Designing a minibinder for Bacillus subtilis YdeB

The target sequence comes from YdeB, a putative transcription factor: MFQIGDNIVYPMHGAGIIEAIEEKEFLEEKQQYYVIRMSISNMTVMIPTSKILSSNIRPVTDILALKHIMHIFQHGESDRLLPWKQRYKINTDKIKTGEIQEGAEVVRDLMRMKKEKALNASEKKMLDNAYEFLISELEVIKGITEKQIKSFG

The starting design is a 69-residue minibinder: SKLERIRAEMERQLRALRRKQERGEEIVPILFHYDVDDMPEDDQDEVRRLQEENYDQALEIYREQRRRQ

Co-folded model of the target and the binder:
């Protein structure tokens, strides 16, 4: 159960905040809904409270877990030998998990590739999206510093 | 059907959003998650697809207004 004011991550959409819990009627049924404000798009997401556990929505990562993520981002190795189509599929699957570590690995690998050669249009869009999702979550981690956020860029 | 009612509501929401855009009003797009557990599995998949499509269209409407301002 989430509380009003909780920061959350909606996979494929980035970080948001629980603004309210409201009752809504649809198809003659009244249900309680979480009202979530998304930081990237300023969109509102409404999801039945009964469906939150099956929705893949999760709490934002805490500061202790972040140190491990930073290490992986800075020192983890990329596998550059895979064909581009296979790399793209793997990165797509990582982003879909919504996990901060998986997204950070995608950003890391695409940024390293960008330093060596131009990314194609699909890879550039993927990097932009993954980076935006990552930053949106980092910005709401309690105790994070601007220096730590900048270390991903 | 429930699928058709959901589709109609999504279309109504996008039309309302576009009318706000045309009037220059502030846009706050809403993505609504529908409870589909009582629907056939193929219809559940279609609602999930429509939800993501609706999200993308609402987001584009929002971004278009931001670019004009």
């Amino acid at each position: 159960m989430f509380q009003i004011g909780d920061n959350i991550v909606y996979p494929m959409h980035g970080a948001g905040i629980i603004e309210a819990i409201e009752e809504k009627e649809f198809l003659e049924e009244k249900q309680q809904y979480y009202v979530i404000r998304m930081s990237i798009s300023n969109m509102t997401v409404m999801i039945p409270t009964s469906k939150i556990l099956s929705s893949n929505i999760r709490p934002v990562t805490d500061i202790l877990a972040l140190k491990h993520i930073m290490h992986i981002f800075q020192h983890g190795e990329s596998d550059r030998l895979l064909p581009w189509k296979q790399r793209y599929k793997i990165n797509t699957d990582k982003i879909k998990t919504g996990e901060i570590q998986e997204g950070a690995e995608v950003v890391r690998d695409l940024m390293r590739m960008k330093k060596e050669k131009a990314l194609n249009a699909s890879e550039k869009k993927m990097l932009d999206n993954a980076y935006e999702f990552l930053i949106s979550e980092l910005e709401v981690i309690k105790g994070i510093t601007e220096k730590q956020i900048k270390s991903f860029g | 059907s429930k699928l058709e009612r959901i589709r109609a509501e999504m279309e109504r929401q996008l039309r309302a959003l576009r009318r706000k855009q045309e009037r220059g009003e502030e846009i706050v797009p809403i993505l609504f998650h529908y409870d589909v557990d009582d629907m056939p599995e193929d219809d559940q998949d279609e609602v999930r697809r429509l939800q993501e499509e609706n999200y993308d269209q609402a987001l584009e409407i929002y971004r278009e207004q931001r670019r004009r301002q």

The binder lays a strand alongside a target strand, with backbone hydrogen bonds from its Pro29, Leu31 and His33 to target Thr44 and Met46. Its first helix rests on target Phe26 and Leu27, and its second meets target His13 and Ser41 through Met43. All structures and binding outcomes here are computed, not measured. Each candidate is made from the best design so far, called the baseline.

Binder Arg5, in the first helix, lies against target Leu27 and forms a salt bridge with target Glu28. Would Arg5Phe make a stronger or a weaker candidate? Weaker, the prediction says. The complex can no longer be modelled with confidence, so there are no new contacts to read. A rigid, uncharged ring may be a poor match for this acidic target loop.

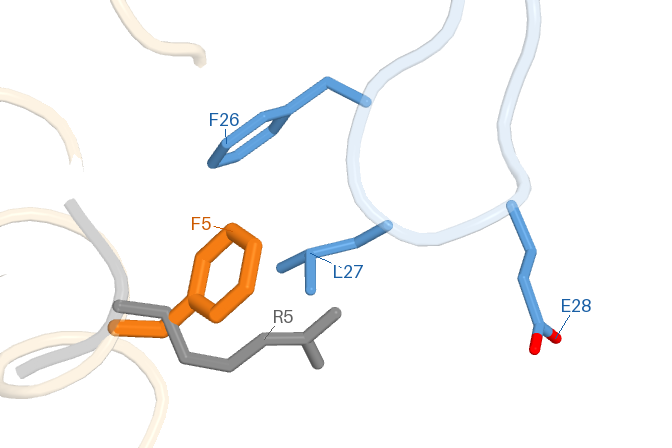
Arg5Phe is shown with the old side chain in gray, the new one in orange, and target Phe26, Leu27 and Glu28 in blue. The close-ups each come from a single predicted structure, whose polar contacts are dashed; the text follows the consensus of the predictions, so the two can differ.

Val28, in the loop before the binder's strand, only grazes target Asn42 and Thr44. Is Val28Arg better, worse or a tie? Better, as computed, and it becomes the baseline. The arginine finds no lasting partner on the target, so the contacts leave the gain unexplained.

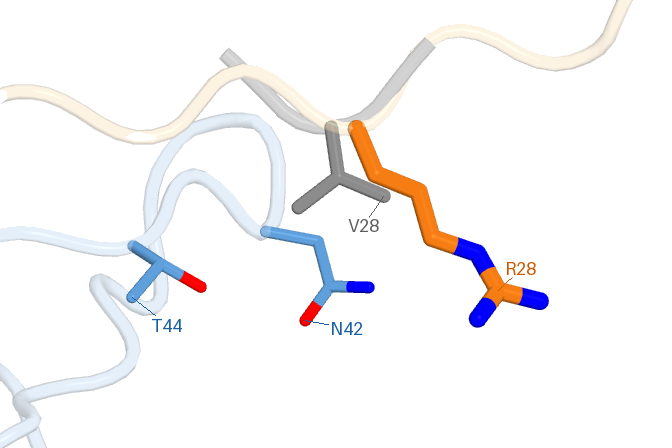
Val28Arg is shown with target Asn42 and Thr44.

Tyr55, in the binder's second helix, rests on target His13 and Met43. Does predicted binding survive Tyr55Glu intact? Yes, about intact, and the baseline stays. Glutamate hydrogen-bonds to target His13, which may make up for the lost ring packing.

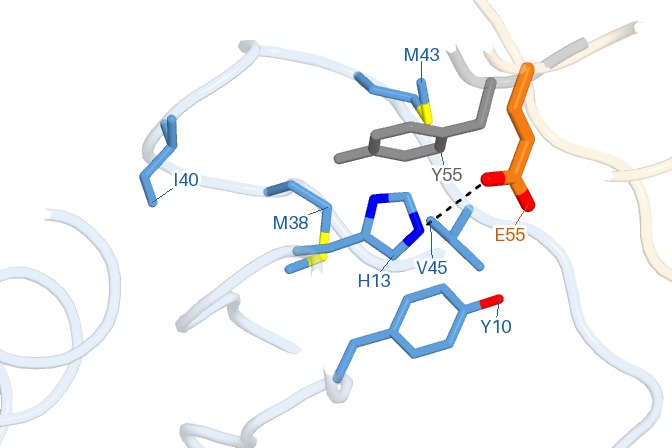
Tyr55Glu is shown with target residues including Tyr10, His13 and Met43.

Ala58, in the same helix, just reaches target Met43. Should you prioritize Ala58Met when choosing which binders to make? Yes, predicted binding rises greatly, and the mutation is carried forward. Methionine also only brushes target Met43, so direct contacts do not account for the jump. The longer nonpolar side chain may fill space between the binder's helix and strand, steadying both.

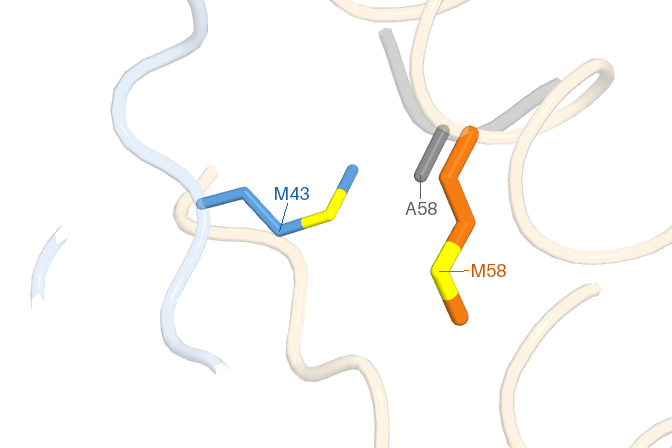
Ala58Met is shown with target Met43.

Besides pairing with the target backbone, binder His33 sits against target Tyr10 and Ile47 and hydrogen-bonds to that tyrosine. How does His33Met bind compared with the baseline? It is predicted to bind more weakly. Methionine keeps the pairing and packing but loses the bond to Tyr10, while binder Ile30 slips off target Met46. Perhaps a flexible, unbranched chain holds this end of the strand less firmly.

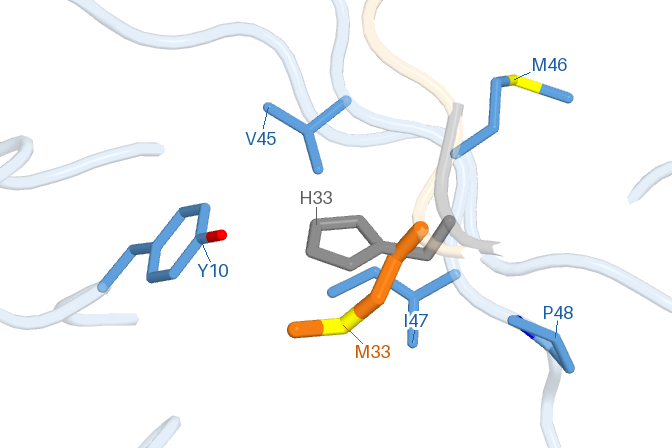
His33Met is shown with target Tyr10 and Val45 through Pro48.

On the binder's strand, Leu31 nestles against target Met43 and Val45, while Tyr62 in the second helix covers target Ser41 and Asn42. Would Leu31Tyr + Tyr62Leu be a stronger or a weaker candidate? Far weaker, by prediction. Tyr31 keeps the backbone bonds and the Val45 contact but loses Met43, Leu62 hardly reaches the target, and binder His33 parts from target Tyr10. A bulky ring with a polar hydroxyl may fit this greasy patch badly, though either mutation could be responsible.

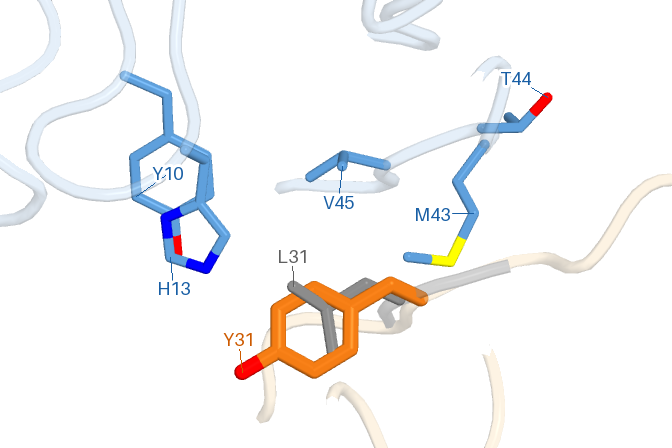
Leu31Tyr is shown with target Tyr10, His13 and Met43 through Val45.

Leu31Phe changes only the binder leucine that lies on target Met43 and Val45. Better, worse or a tie? Worse, as modelled. Phenylalanine retains both contacts and the backbone bonds, but binder Ile6 and Ile30 lose their hold on target Phe26 and Met46, respectively. With these neighbors, the larger ring may nudge the binder out of place.

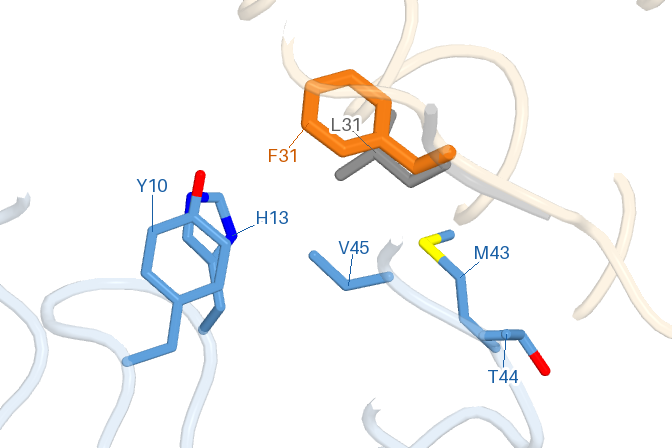
Leu31Phe is shown with target Tyr10, His13 and Met43 through Val45.

The baseline still has Leu31 on target Met43 and Val45, and His33 on target Tyr10 and Ile47. Does predicted binding survive Leu31Phe + His33Val intact? Yes, and it improves, so both mutations join the baseline. Phe31 makes the contacts leucine made, and Val33 keeps the backbone pairing, leaves Tyr10 and sits against target Ile47 and Pro48.

Since Leu31Phe alone fares worse, His33Val makes the difference, at least alongside Phe31. Valine is compact and favors strand geometry, so it may firm up the strand or leave room for the ring. The hydrogen bond to target Tyr10 appears dispensable.

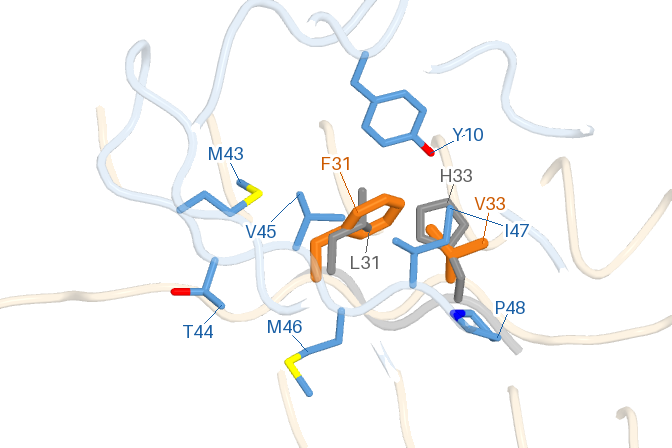
Leu31Phe + His33Val is shown with target Tyr10 and Met43 through Pro48.

Binder Arg5 still touches target Leu27 and pairs with target Glu28. Should you prioritize Arg5Lys? There is no particular reason to, as predicted binding is about unchanged. Lysine keeps the Leu27 contact without the salt bridge. Taken with Arg5Phe, this suggests that a long, flexible, positive side chain matters more than that specific bridge.

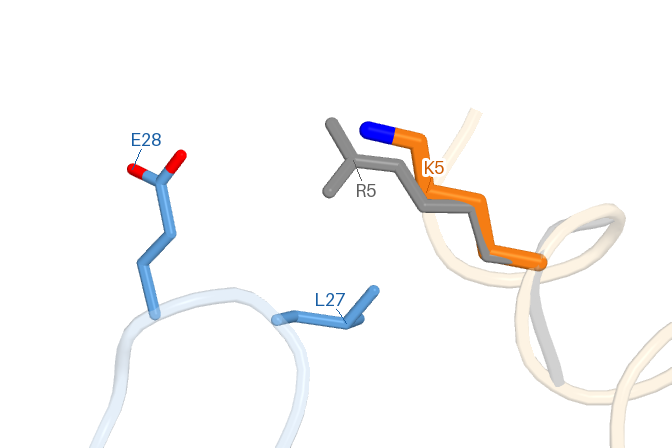
Arg5Lys is shown with target Leu27 and Glu28.

Ile6 in the binder's first helix leans on target Phe26, and Ile30 in its strand skims target Thr44 and Met46. How does Ile6Val + Ile30Leu bind compared with the baseline? It is expected to bind about as well. Val6 loses Phe26 and only grazes target Leu27, whereas Leu30 settles onto Thr44 and Met46. The loss and the gain may cancel.

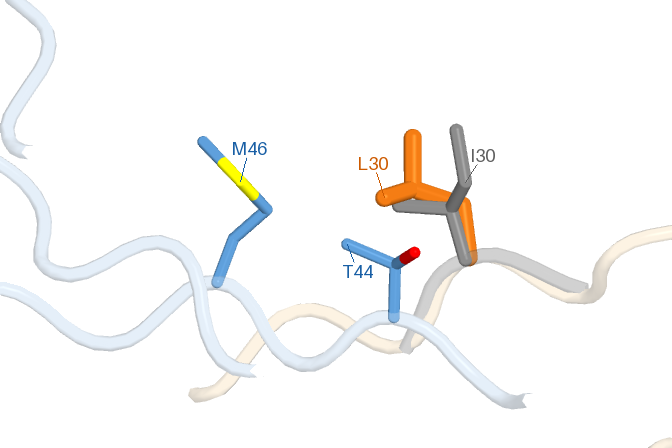
Ile30Leu is shown with target Thr44 and Met46.

Phe32, on the binder's strand, lies across target Met46. Would Phe32Tyr be a stronger or a weaker candidate? Neither, since it is computed to be about equivalent. Tyrosine keeps Met46 and also reaches target Tyr33, while binder Glu52 loses its hydrogen bond to target His13. The shared aromatic ring probably does the useful work.

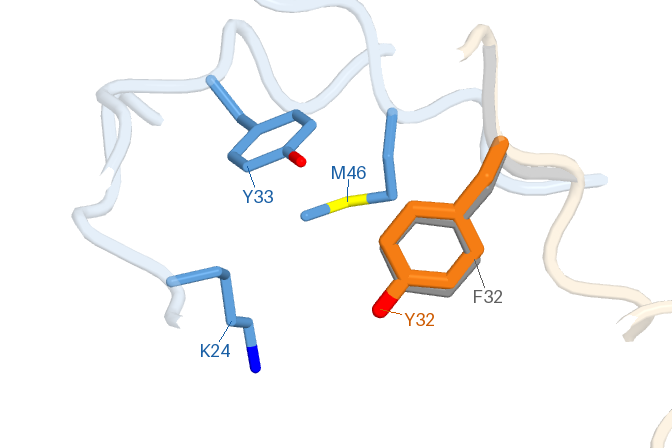
Phe32Tyr is shown with target Lys24, Tyr33 and Met46.

Phe32Pro replaces that same binder ring over target Met46. Better, worse or a tie? Worse, by prediction. Proline touches target Phe26 instead, and contacts along the first helix shift, with binder Arg5 losing its salt bridge. Proline lacks a backbone NH and constrains the chain, so it likely distorts the strand as well as giving up the Met46 contact.

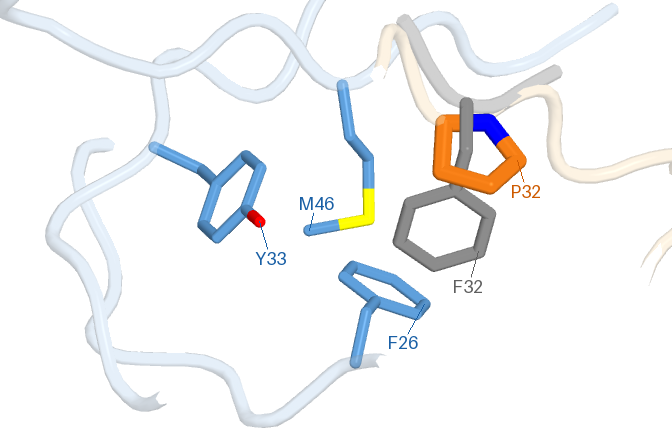
Phe32Pro is shown with target Phe26, Tyr33 and Met46.

Binder Phe31 presses on target Met43 and Val45, and binder Tyr62 on target Ser41 and Asn42. Does predicted binding survive Phe31Leu + Tyr62Glu intact? Yes, essentially intact. Leu31 keeps Val45 and the backbone bonds, Glu62 keeps Asn42, and binder Met58 now meets target Met43, perhaps compensating. With Val33 present, neither ring seems essential.

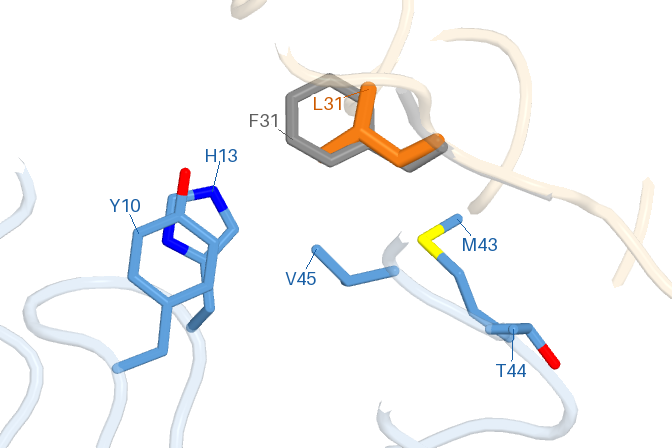
Phe31Leu is shown with target Tyr10, His13 and Met43 through Val45.

Binder Val33 contacts target Ile47 and Pro48, while Leu59 in the second helix just brushes target Ser41 and Met43. Should you prioritize Val33Leu + Leu59Arg? Not especially, because predicted binding holds level. Leu33 preserves valine's contacts. Arg59 lies against target Ile40, hydrogen-bonds to target Asn129 and forms a salt bridge with target Glu132. Such polar contacts may only repay the cost of shedding water and immobilizing a long side chain, or the two mutations may offset each other.

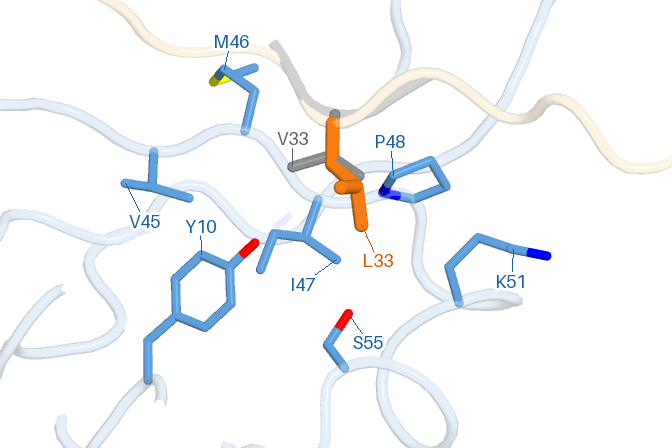
Val33Leu is shown with target residues including Tyr10, Met46, Ile47 and Pro48.

Arg63, in the binder's second helix, forms a salt bridge with target Glu132. How does Arg63Tyr bind compared with the baseline? It is modelled to bind much as the baseline does. Tyrosine hydrogen-bonds to the backbone of target Ile40 instead, apparently an even trade.

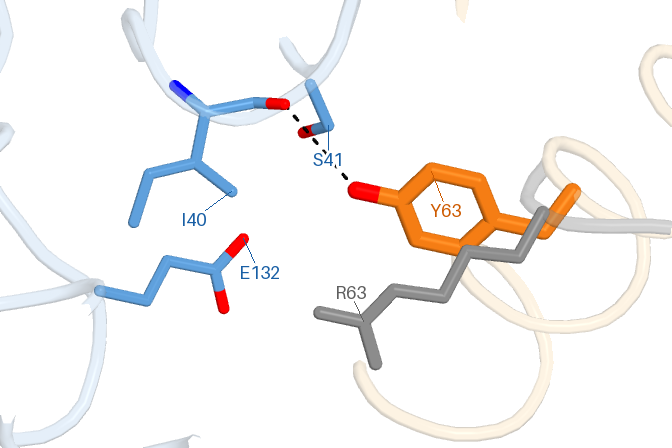
Arg63Tyr is shown with target Ile40, Ser41 and Glu132.

The best design carries Val28Arg + Leu31Phe + His33Val + Ala58Met and is predicted to bind far better than the start, with a confidently modelled interface. Its sequence is: SKLERIRAEMERQLRALRRKQERGEEIRPIFFVYDVDDMPEDDQDEVRRLQEENYDQMLEIYREQRRRQ

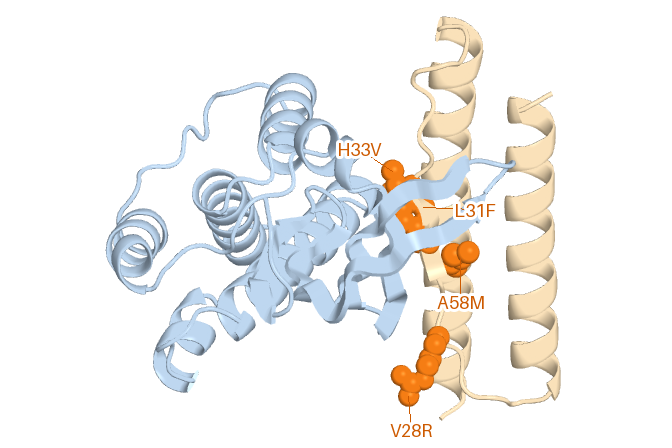
The final complex is shown with the target in pale blue, the binder in pale orange and the side chains that differ from the start as orange spheres.

What, then, does YdeB want from a binder? The predictions favor a strand paired with target Thr44 and Met46 and lined with largely nonpolar side chains. On the binder, that means leucine or phenylalanine at 31, an aromatic ring at 32 and a branched residue such as valine at 33. Choose 31 and 33 together, since Phe31 fares well with Val33 and poorly with His33. The predictions also favor methionine at 58 and arginine at 28, although direct contacts explain neither gain, and arginine or lysine at 5, facing target Leu27 and Glu28.

Binder positions 55, 59, 62 and 63 appear more tolerant, and new polar contacts there bring no clear computed gain. The changes to avoid, by these predictions, are phenylalanine at 5, proline at 32, methionine at 33, and tyrosine at 31 combined with leucine at 62.